The target was a type II toxin-antitoxin system HicA family toxin from a Chloroflexia bacterium.

Target sequence: MNPRQTLAKARNNPPDVRFSDLLGLVVALGWQPQRVTGSHRMFEHPLGAQRLNLQPRKDRKAKPYQVRQVLDEIDKFGLTLED

Starting nanobody, numbered sequentially along the chain: QVQLVESGGGLVQAGDSLRLSCAASGRTLSNYVVAWFRQAPGKEREFVAAILMSLGVLYYADSVRGRFTISKDNAKNTVNLRMNSLKSEDTAIYYCAAKSDNIPVDPLNPSSWDYWGQGTQVTVSS

Co-folded model of the target and the binder:
Amino acid sequence: MNPRQTLAKARNNPPDVRFSDLLGLVVALGWQPQRVTGSHRMFEHPLGAQRLNLQPRKDRKAKPYQVRQVLDEIDKFGLTLED
Amino acid sequence: QVQLVESGGGLVQAGDSLRLSCAASGRTLSNYVVAWFRQAPGKEREFVAAILMSLGVLYYADSVRGRFTISKDNAKNTVNLRMNSLKSEDTAIYYCAAKSDNIPVDPLNPSSWDYWGQGTQVTVSS
């Protein structure tokens, strides 16, 4: 699923977002993976958006509250995808 | 060592559009975050917009969102700010700023940015 489709799904139905799609979205928005410490997927953003600490659910979907956290950061910072 | 030079400022009427350009020399901007700041008389410098040059990811201050567009031209090593629907409140000296993208910036804090241009004056008359 491309990042624009993932963003639309995240806004419409957060519980249905796959973890791999959420990772693709945050990377496309400029979040950069950090050195791994333990099981968490940590990300920092060059524009100063909030650090992310992402973990999947057992069914390989993203946790709905983490999807919401990403959406809140997108809206707070006004982040947009480029073509 | 990056040198930034702004251009395109001037006197315009409220409702007009204006395009600012920030030209960089010394190094390519491809690994930088680039921003526009502005400073009105008697006020602190305030953030306007930023672009992550590698991916084209954009960030706008609330006061300009929907009216201003930041963009890049990698071939010319420039960043542009198209300002539409200008208001008298947009009157300021506009500064270009840059920082390497390998360390997160605090975009609202002018001290977080490493390189600055000399500024270009924009005056919006009513």

All structures and binding outcomes below were predicted from modelled complexes, and none was measured.

P107F on the binder sent predicted binding sharply down from the starting design, the initial running best. Pro107, in CDR3, had packed against the target's Leu47, but the mutant could not be placed reliably on the target. Phenylalanine is bulkier and lacks proline's backbone constraint, and either difference might have unsettled the loop.

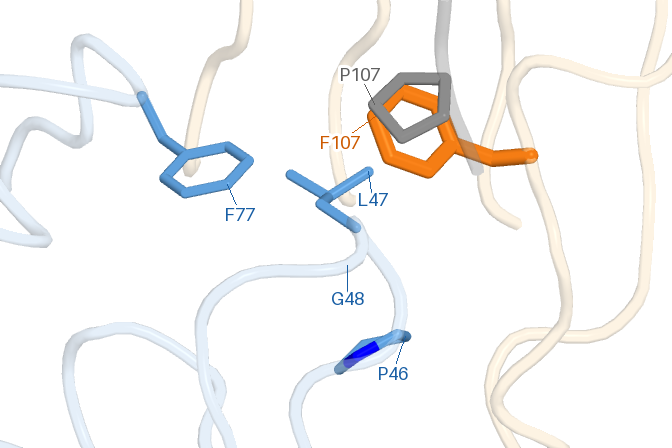
P107F beside target Pro46, Leu47, Gly48 and Phe77, with the old side chain gray, the new one orange and target residues blue. These views use one predicted model apiece and draw its polar contacts as dashes; a bond that most other predictions lack is treated as absent in the text.

Carrying V105H, the nanobody was probably a weaker binder than the running best. Val105 in CDR3 had touched target Leu47 and made backbone hydrogen bonds with target Pro46 and Gly48. The mutant's binding mode was uncertain, perhaps because a polar ring suited this nonpolar spot less well than valine.

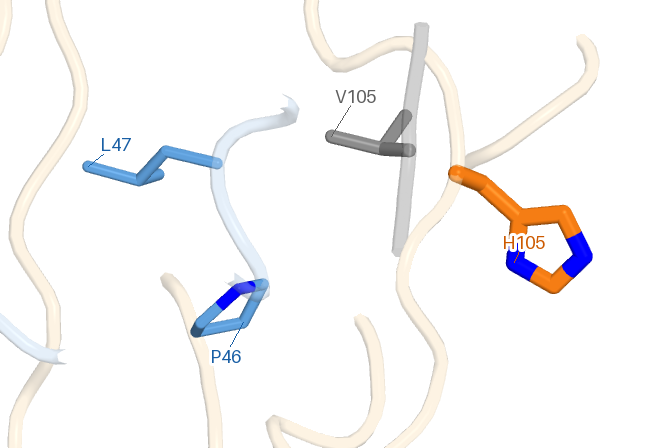
V105H beside target Pro46 and Leu47.

Predicted binding with A50I and P107S worsened greatly. Ala50 in CDR2 had only grazed target Leu47, while Pro107 had rested against it. No dependable complex emerged, and the effect of enlarging one side chain could not be separated from that of losing the proline.

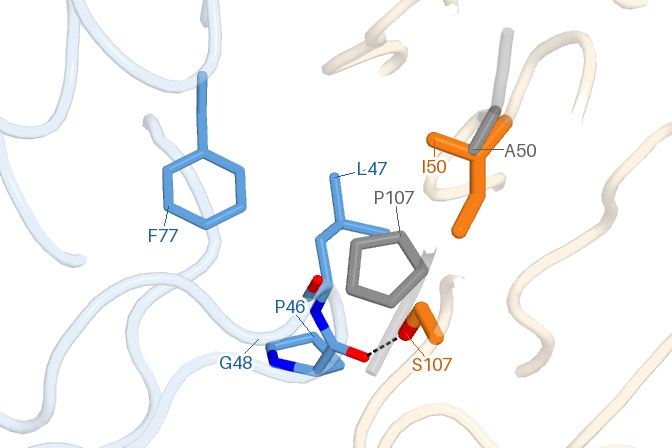
A50I and P107S near target Pro46, Leu47, Gly48 and Phe77.

According to the model, L52I likely diminished binding severely. Leu52 in CDR2 had lain against target Pro46, and the mutant found no convincing position. Isoleucine branches closer to the backbone than leucine, a shape that may have fitted poorly among the neighbouring residues of this design.

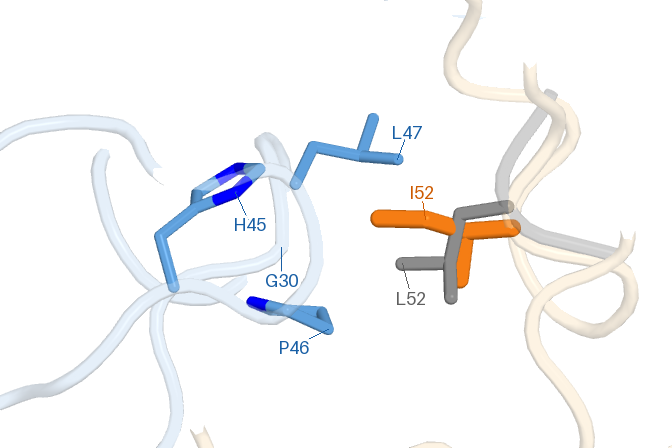
L52I beside target Gly30, His45, Pro46 and Leu47.

K99R brought predicted binding up, and this mutant became the running best. Lys99 in CDR3 had made no lasting contact, whereas arginine hydrogen-bonded to the backbone of target Pro46, plausibly helped by its longer reach and multiple donors. The binder's Ile103 also settled against target Glu44, His45 and Pro46. In exchange, the binder's Val33 and Val105 lost their respective packing and hydrogen bond with Pro46, and its Pro104 no longer packed against target Glu44.

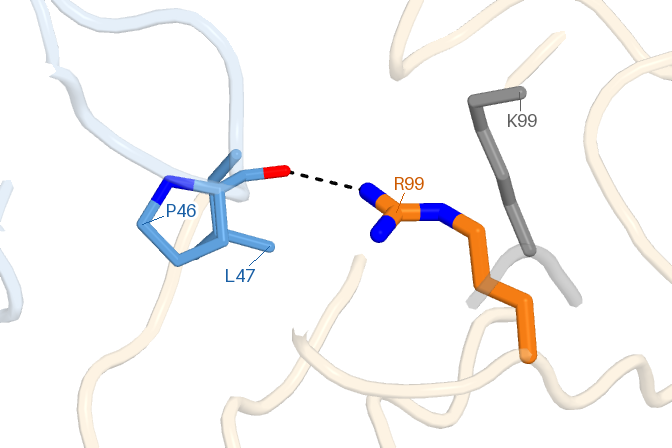
K99R beside target Pro46 and Leu47.

Carrying I103W, the nanobody was probably a far weaker binder than the running best. Ile103 had covered target Glu44, His45 and Pro46, and with tryptophan there the model could not settle on a complex. The large indole may have been too much for that surface.

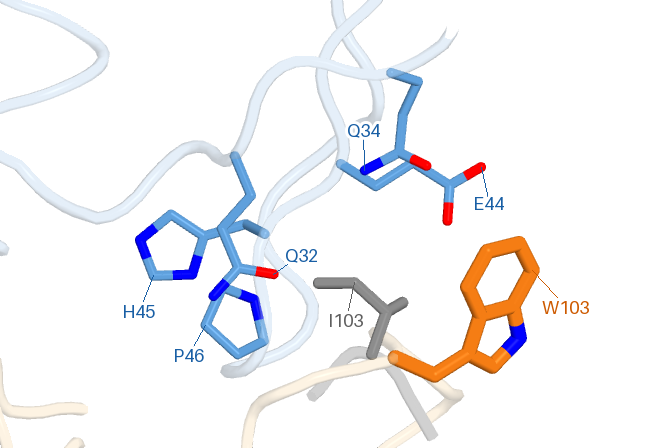
I103W near target Gln32, Gln34, Glu44, His45 and Pro46.

Expected binding with L55V and R99I worsened markedly, leaving no trustworthy pose. Leu55 in CDR2 had merely brushed target Val27, Ala28, Gly30 and Glu82. Isoleucine could not supply Arg99's side-chain hydrogen bond to target Pro46, a plausible cause, although the two mutations were not separated here.

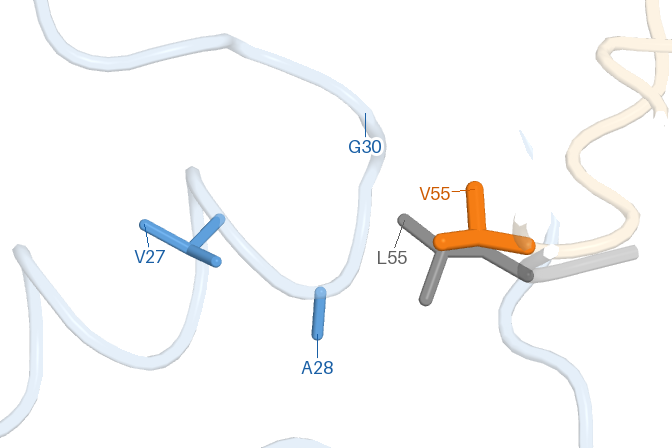
L55V beside target Val27, Ala28 and Gly30.

The model indicated that P104E with L108I likely diminished binding greatly. Both CDR3 residues had been peripheral, Pro104 skimming target Pro46 and Leu108 skimming target Leu47. Such light contacts did not explain why the mutant lacked a reliable pose, though altered loop shape or a new negative charge near target Glu44 might have contributed.

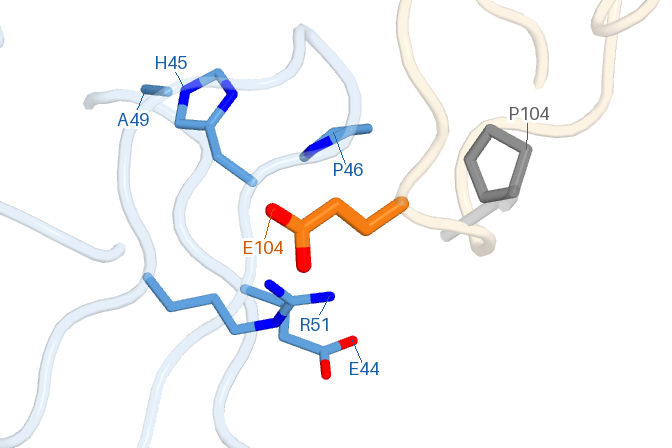
P104E near target Glu44, His45, Pro46, Ala49 and Arg51.

Y59W took predicted binding far below the running best. Tyr59 in CDR2 had packed against target Phe77. Tryptophan kept the aromatic character but gave no credible complex, suggesting that ring size or shape mattered.

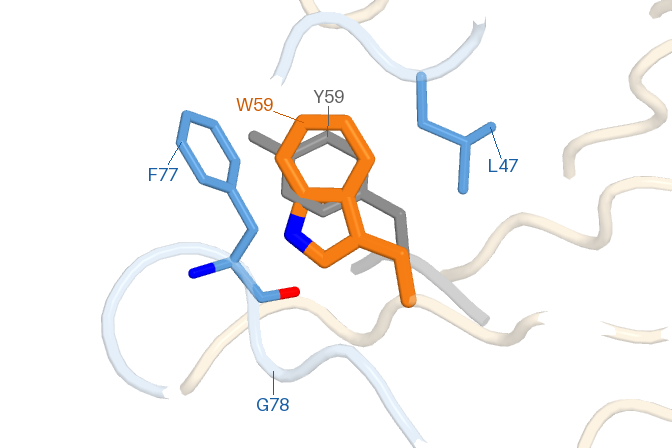
Y59W beside target Leu47, Phe77 and Gly78.

Carrying D101L, the nanobody was probably a stronger binder, and it became the running best with K99R retained. Position 101 in CDR3 hydrogen-bonded through its backbone to target Gln32 both before and after, so the contact changes lay elsewhere. The binder's Ala50 and Leu52 gained packing on target Leu47, and its Gly56 formed a backbone hydrogen bond with target Glu82. Its Val33 loosened from Leu47, and its Pro107 from target Gly48. Removing a negative charge may have let the loops seat differently.

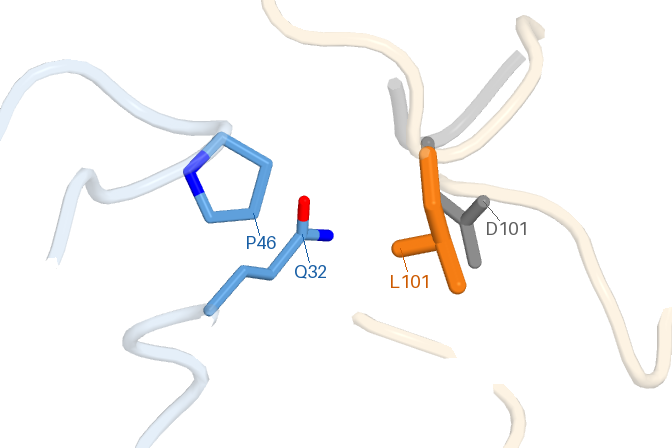
D101L beside target Gln32 and Pro46.

Predicted binding with L58Y and I103V worsened steeply. Leu58 in CDR2 had paired backbone to backbone with target Thr80 and packed against target Glu82, while tyrosine hydrogen-bonded to and packed on Thr80 alone. Ile103 had by now spanned target Gln32, Glu44, His45 and Pro46, but the shorter valine reached only Glu44. The binder's Pro107 regained target Gly48, yet the contacts gained with D101L disappeared. Either mutation could have been responsible.

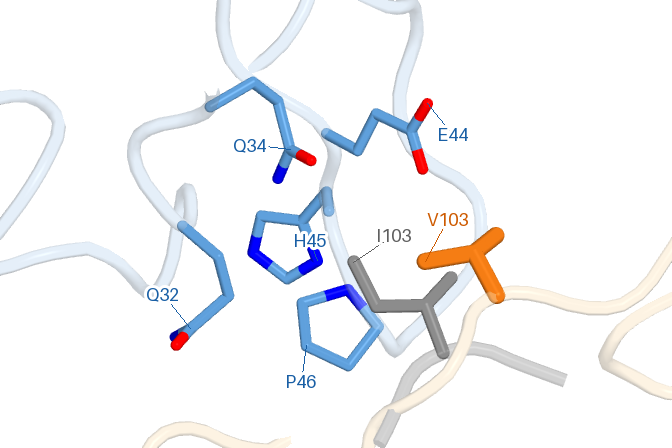
I103V near target Gln32, Gln34, Glu44, His45 and Pro46.

By the model's account, Y59F with N102S likely diminished binding. Phe59 kept tyrosine's contact with target Phe77 and added target Leu47, while position 102 in CDR3 had no stable contact as either asparagine or serine. The binder's framework Lys72 lost its backbone hydrogen bond to target Glu82.

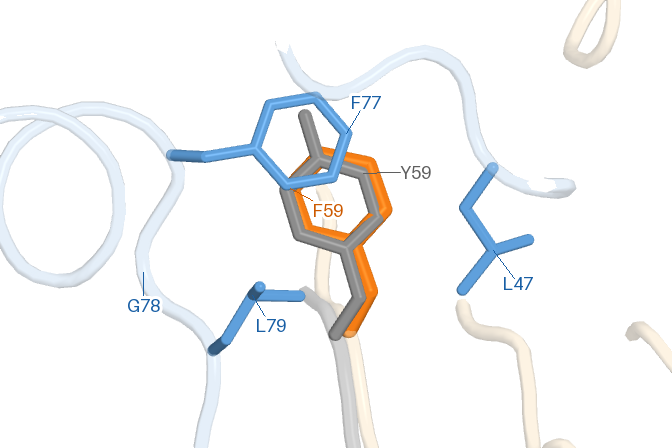
Y59F beside target Leu47, Phe77, Gly78 and Leu79.

L108R pushed predicted binding far down. Leu108 had lightly touched target Leu47, and arginine made no persistent contact. The binder also lost Ala50's packing on Leu47 and the backbone hydrogen bonds from Lys72 to target Glu82 and from Leu101 to target Gln32. These scattered losses suggested that Leu108 helped support the binding surface.

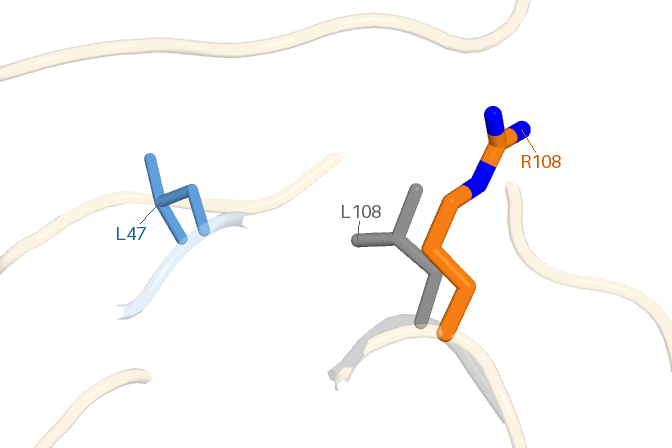
L108R beside target Leu47.

Carrying L58Q and Y59F, the nanobody was probably a much weaker binder than the running best. Gln58 hydrogen-bonded to target Thr80 but lacked leucine's backbone pairing there and its packing on target Glu82. Phe59 extended beyond target Phe77 to Leu47 and Leu79. However, the binder's Gly56 and Lys72 lost their hydrogen bonds to Glu82, and its framework Arg65 lost one to the backbone of target Gly78, so the hold on the target's C-terminal stretch appeared to slacken.

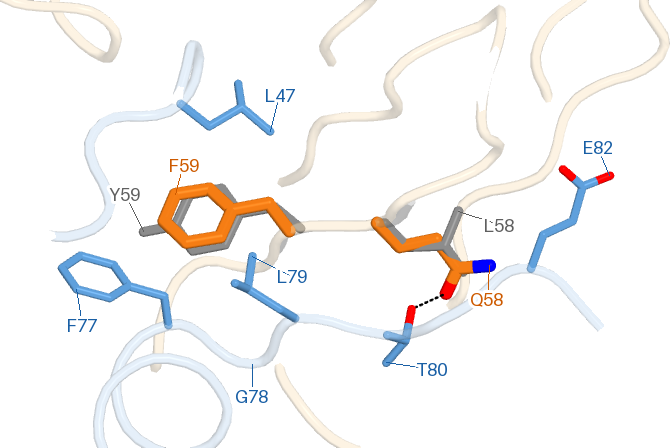
L58Q and Y59F near target Leu47, Phe77, Gly78, Leu79, Thr80 and Glu82.

Expected binding with R99V worsened drastically, and the mutant could not be positioned with confidence. Valine could not replace Arg99's hydrogen bond to the backbone of target Pro46. Together with the lysine and isoleucine results, this suggested a need for arginine's particular reach and donor geometry.

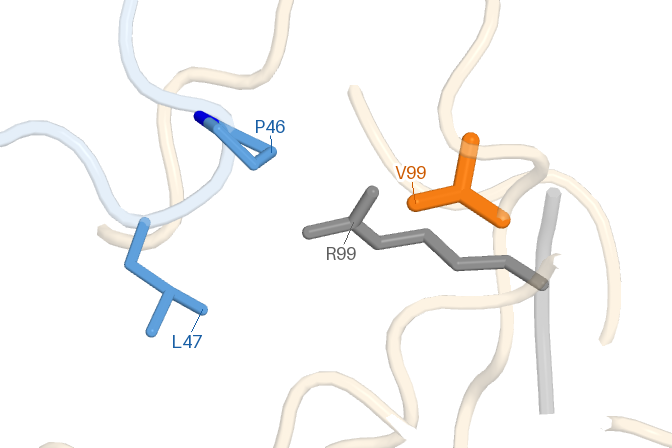
R99V beside target Pro46 and Leu47.

From the model, Y59F alone likely diminished binding. Phenylalanine again touched target Leu47 as well as Phe77, so the contacts did not explain the decline. Removing the tyrosine hydroxyl was evidently enough to impose a penalty, without any help from N102S.

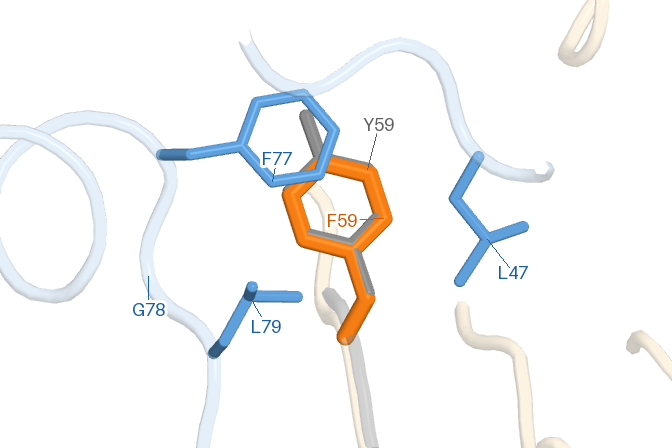
Y59F beside target Leu47, Phe77, Gly78 and Leu79.

V57A with I103S drove predicted binding far below the running best. Val57 in CDR2 had packed against target Leu29, and Ile103 against target Gln32, Glu44, His45 and Pro46. Both mutations removed nonpolar bulk, and no reliable complex remained from which to apportion the loss.

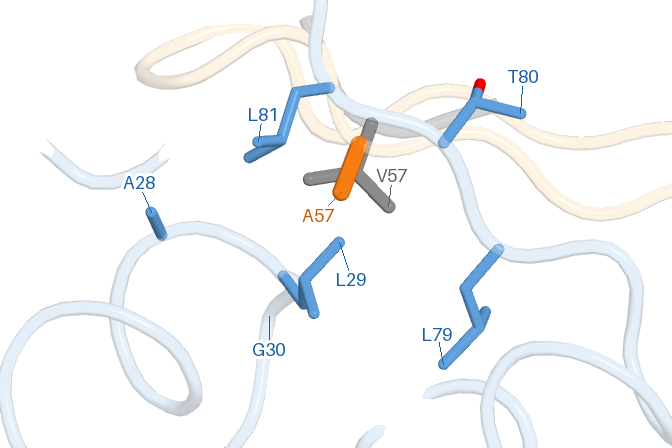
V57A near target Ala28, Leu29, Gly30, Leu79, Thr80 and Leu81.

Carrying L58Q alone, the nanobody was probably a weaker binder than the running best. Leucine's backbone pairing with target Thr80 and packing on Glu82 gave way to faint contacts with target Gly78, Leu79 and Thr80. The binder's Gly56 and Lys72 also lost their hydrogen bonds to Glu82, and Lys72 its packing there. Leucine thus seemed to keep these backbones aligned. L58Q and Y59F each cost less alone than they had together.

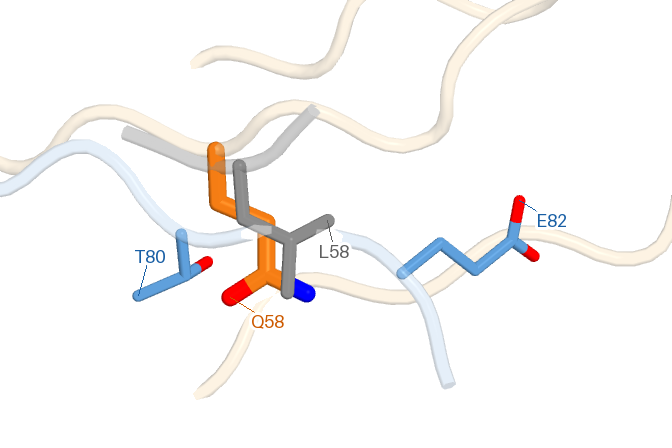
L58Q beside target Thr80 and Glu82.

Predicted binding with V33I and L52I improved, and this mutant became the running best. Val33 in CDR1 had only grazed target Leu47, whereas the larger isoleucine packed on both Pro46 and Leu47. Ile52 kept Leu47 but gave up leucine's contact with Pro46. The binder's Leu58 and Tyr59 gained target Leu81 and Leu79 respectively, while its Leu101 lost the hydrogen bond to target Gln32. L52I had been strongly unfavorable in the starting design, so its effect appeared to depend on context. Ile33 may have compensated at Pro46, but V33I was never tested alone, and K99R and D101L were now present too.

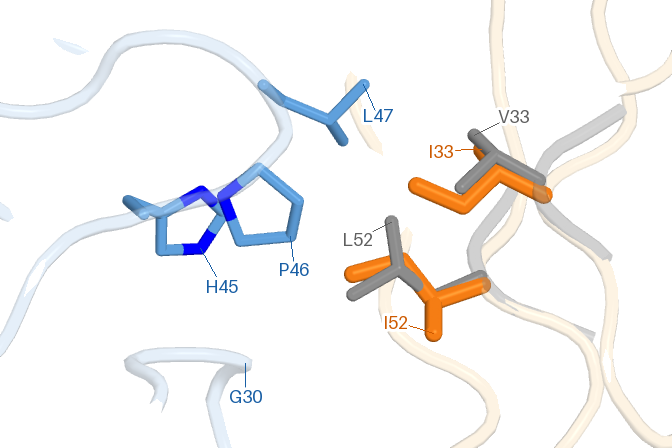
V33I and L52I near target Gly30, His45, Pro46 and Leu47.

The best design overall combined V33I, L52I, K99R and D101L. It was predicted to bind far better than the starting nanobody, and its interface was modelled with confidence.

Final sequence: QVQLVESGGGLVQAGDSLRLSCAASGRTLSNYIVAWFRQAPGKEREFVAAIIMSLGVLYYADSVRGRFTISKDNAKNTVNLRMNSLKSEDTAIYYCAARSLNIPVDPLNPSSWDYWGQGTQVTVSS

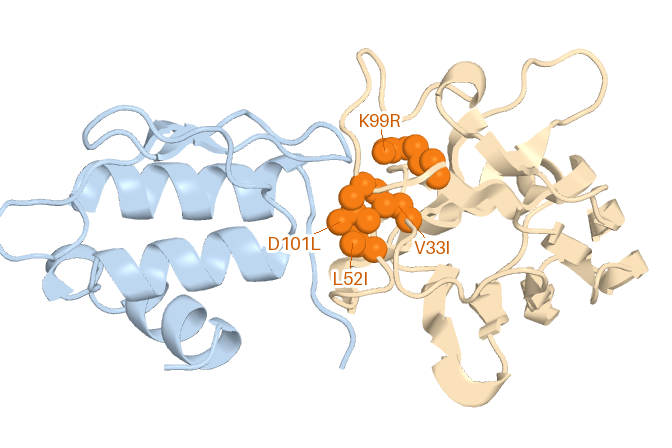
The whole final complex, with the target pale blue, the binder pale orange and side chains that differ from the start shown as orange spheres.

Taken together, the predictions favored a binder that gripped two regions of the target. Around target Pro46 and Leu47, they favored compact nonpolar side chains, supplied by the binder's Ile33, Ala50, Ile52 and Pro107. Arginine at binder position 99 bonded to the Pro46 backbone, and isoleucine at 103 lay across target Gln32, Glu44, His45 and Pro46. Leucine was preferred to aspartate at binder position 101, despite making no lasting side-chain contact.

Along the target's Phe77 to Glu82 stretch, the predictions favored backbone pairing supported by hydrophobic packing. The binder's Gly56 and Leu58 paired with target Glu82 and Thr80, while its Val57, Leu58 and Tyr59 covered target Leu29, Leu81, and Phe77 with Leu79, respectively. From the binder's framework, Arg65 bonded to the target Gly78 backbone and Lys72 formed a salt bridge with target Glu82.

On the binder, the predictions argued against large aromatics at 103 and 107, branched nonpolar residues at 99, histidine at 105, glutamine at 58, arginine at 108, and exchanging Tyr59 for another aromatic. They supported isoleucine at 52 only in the company of the other retained mutations.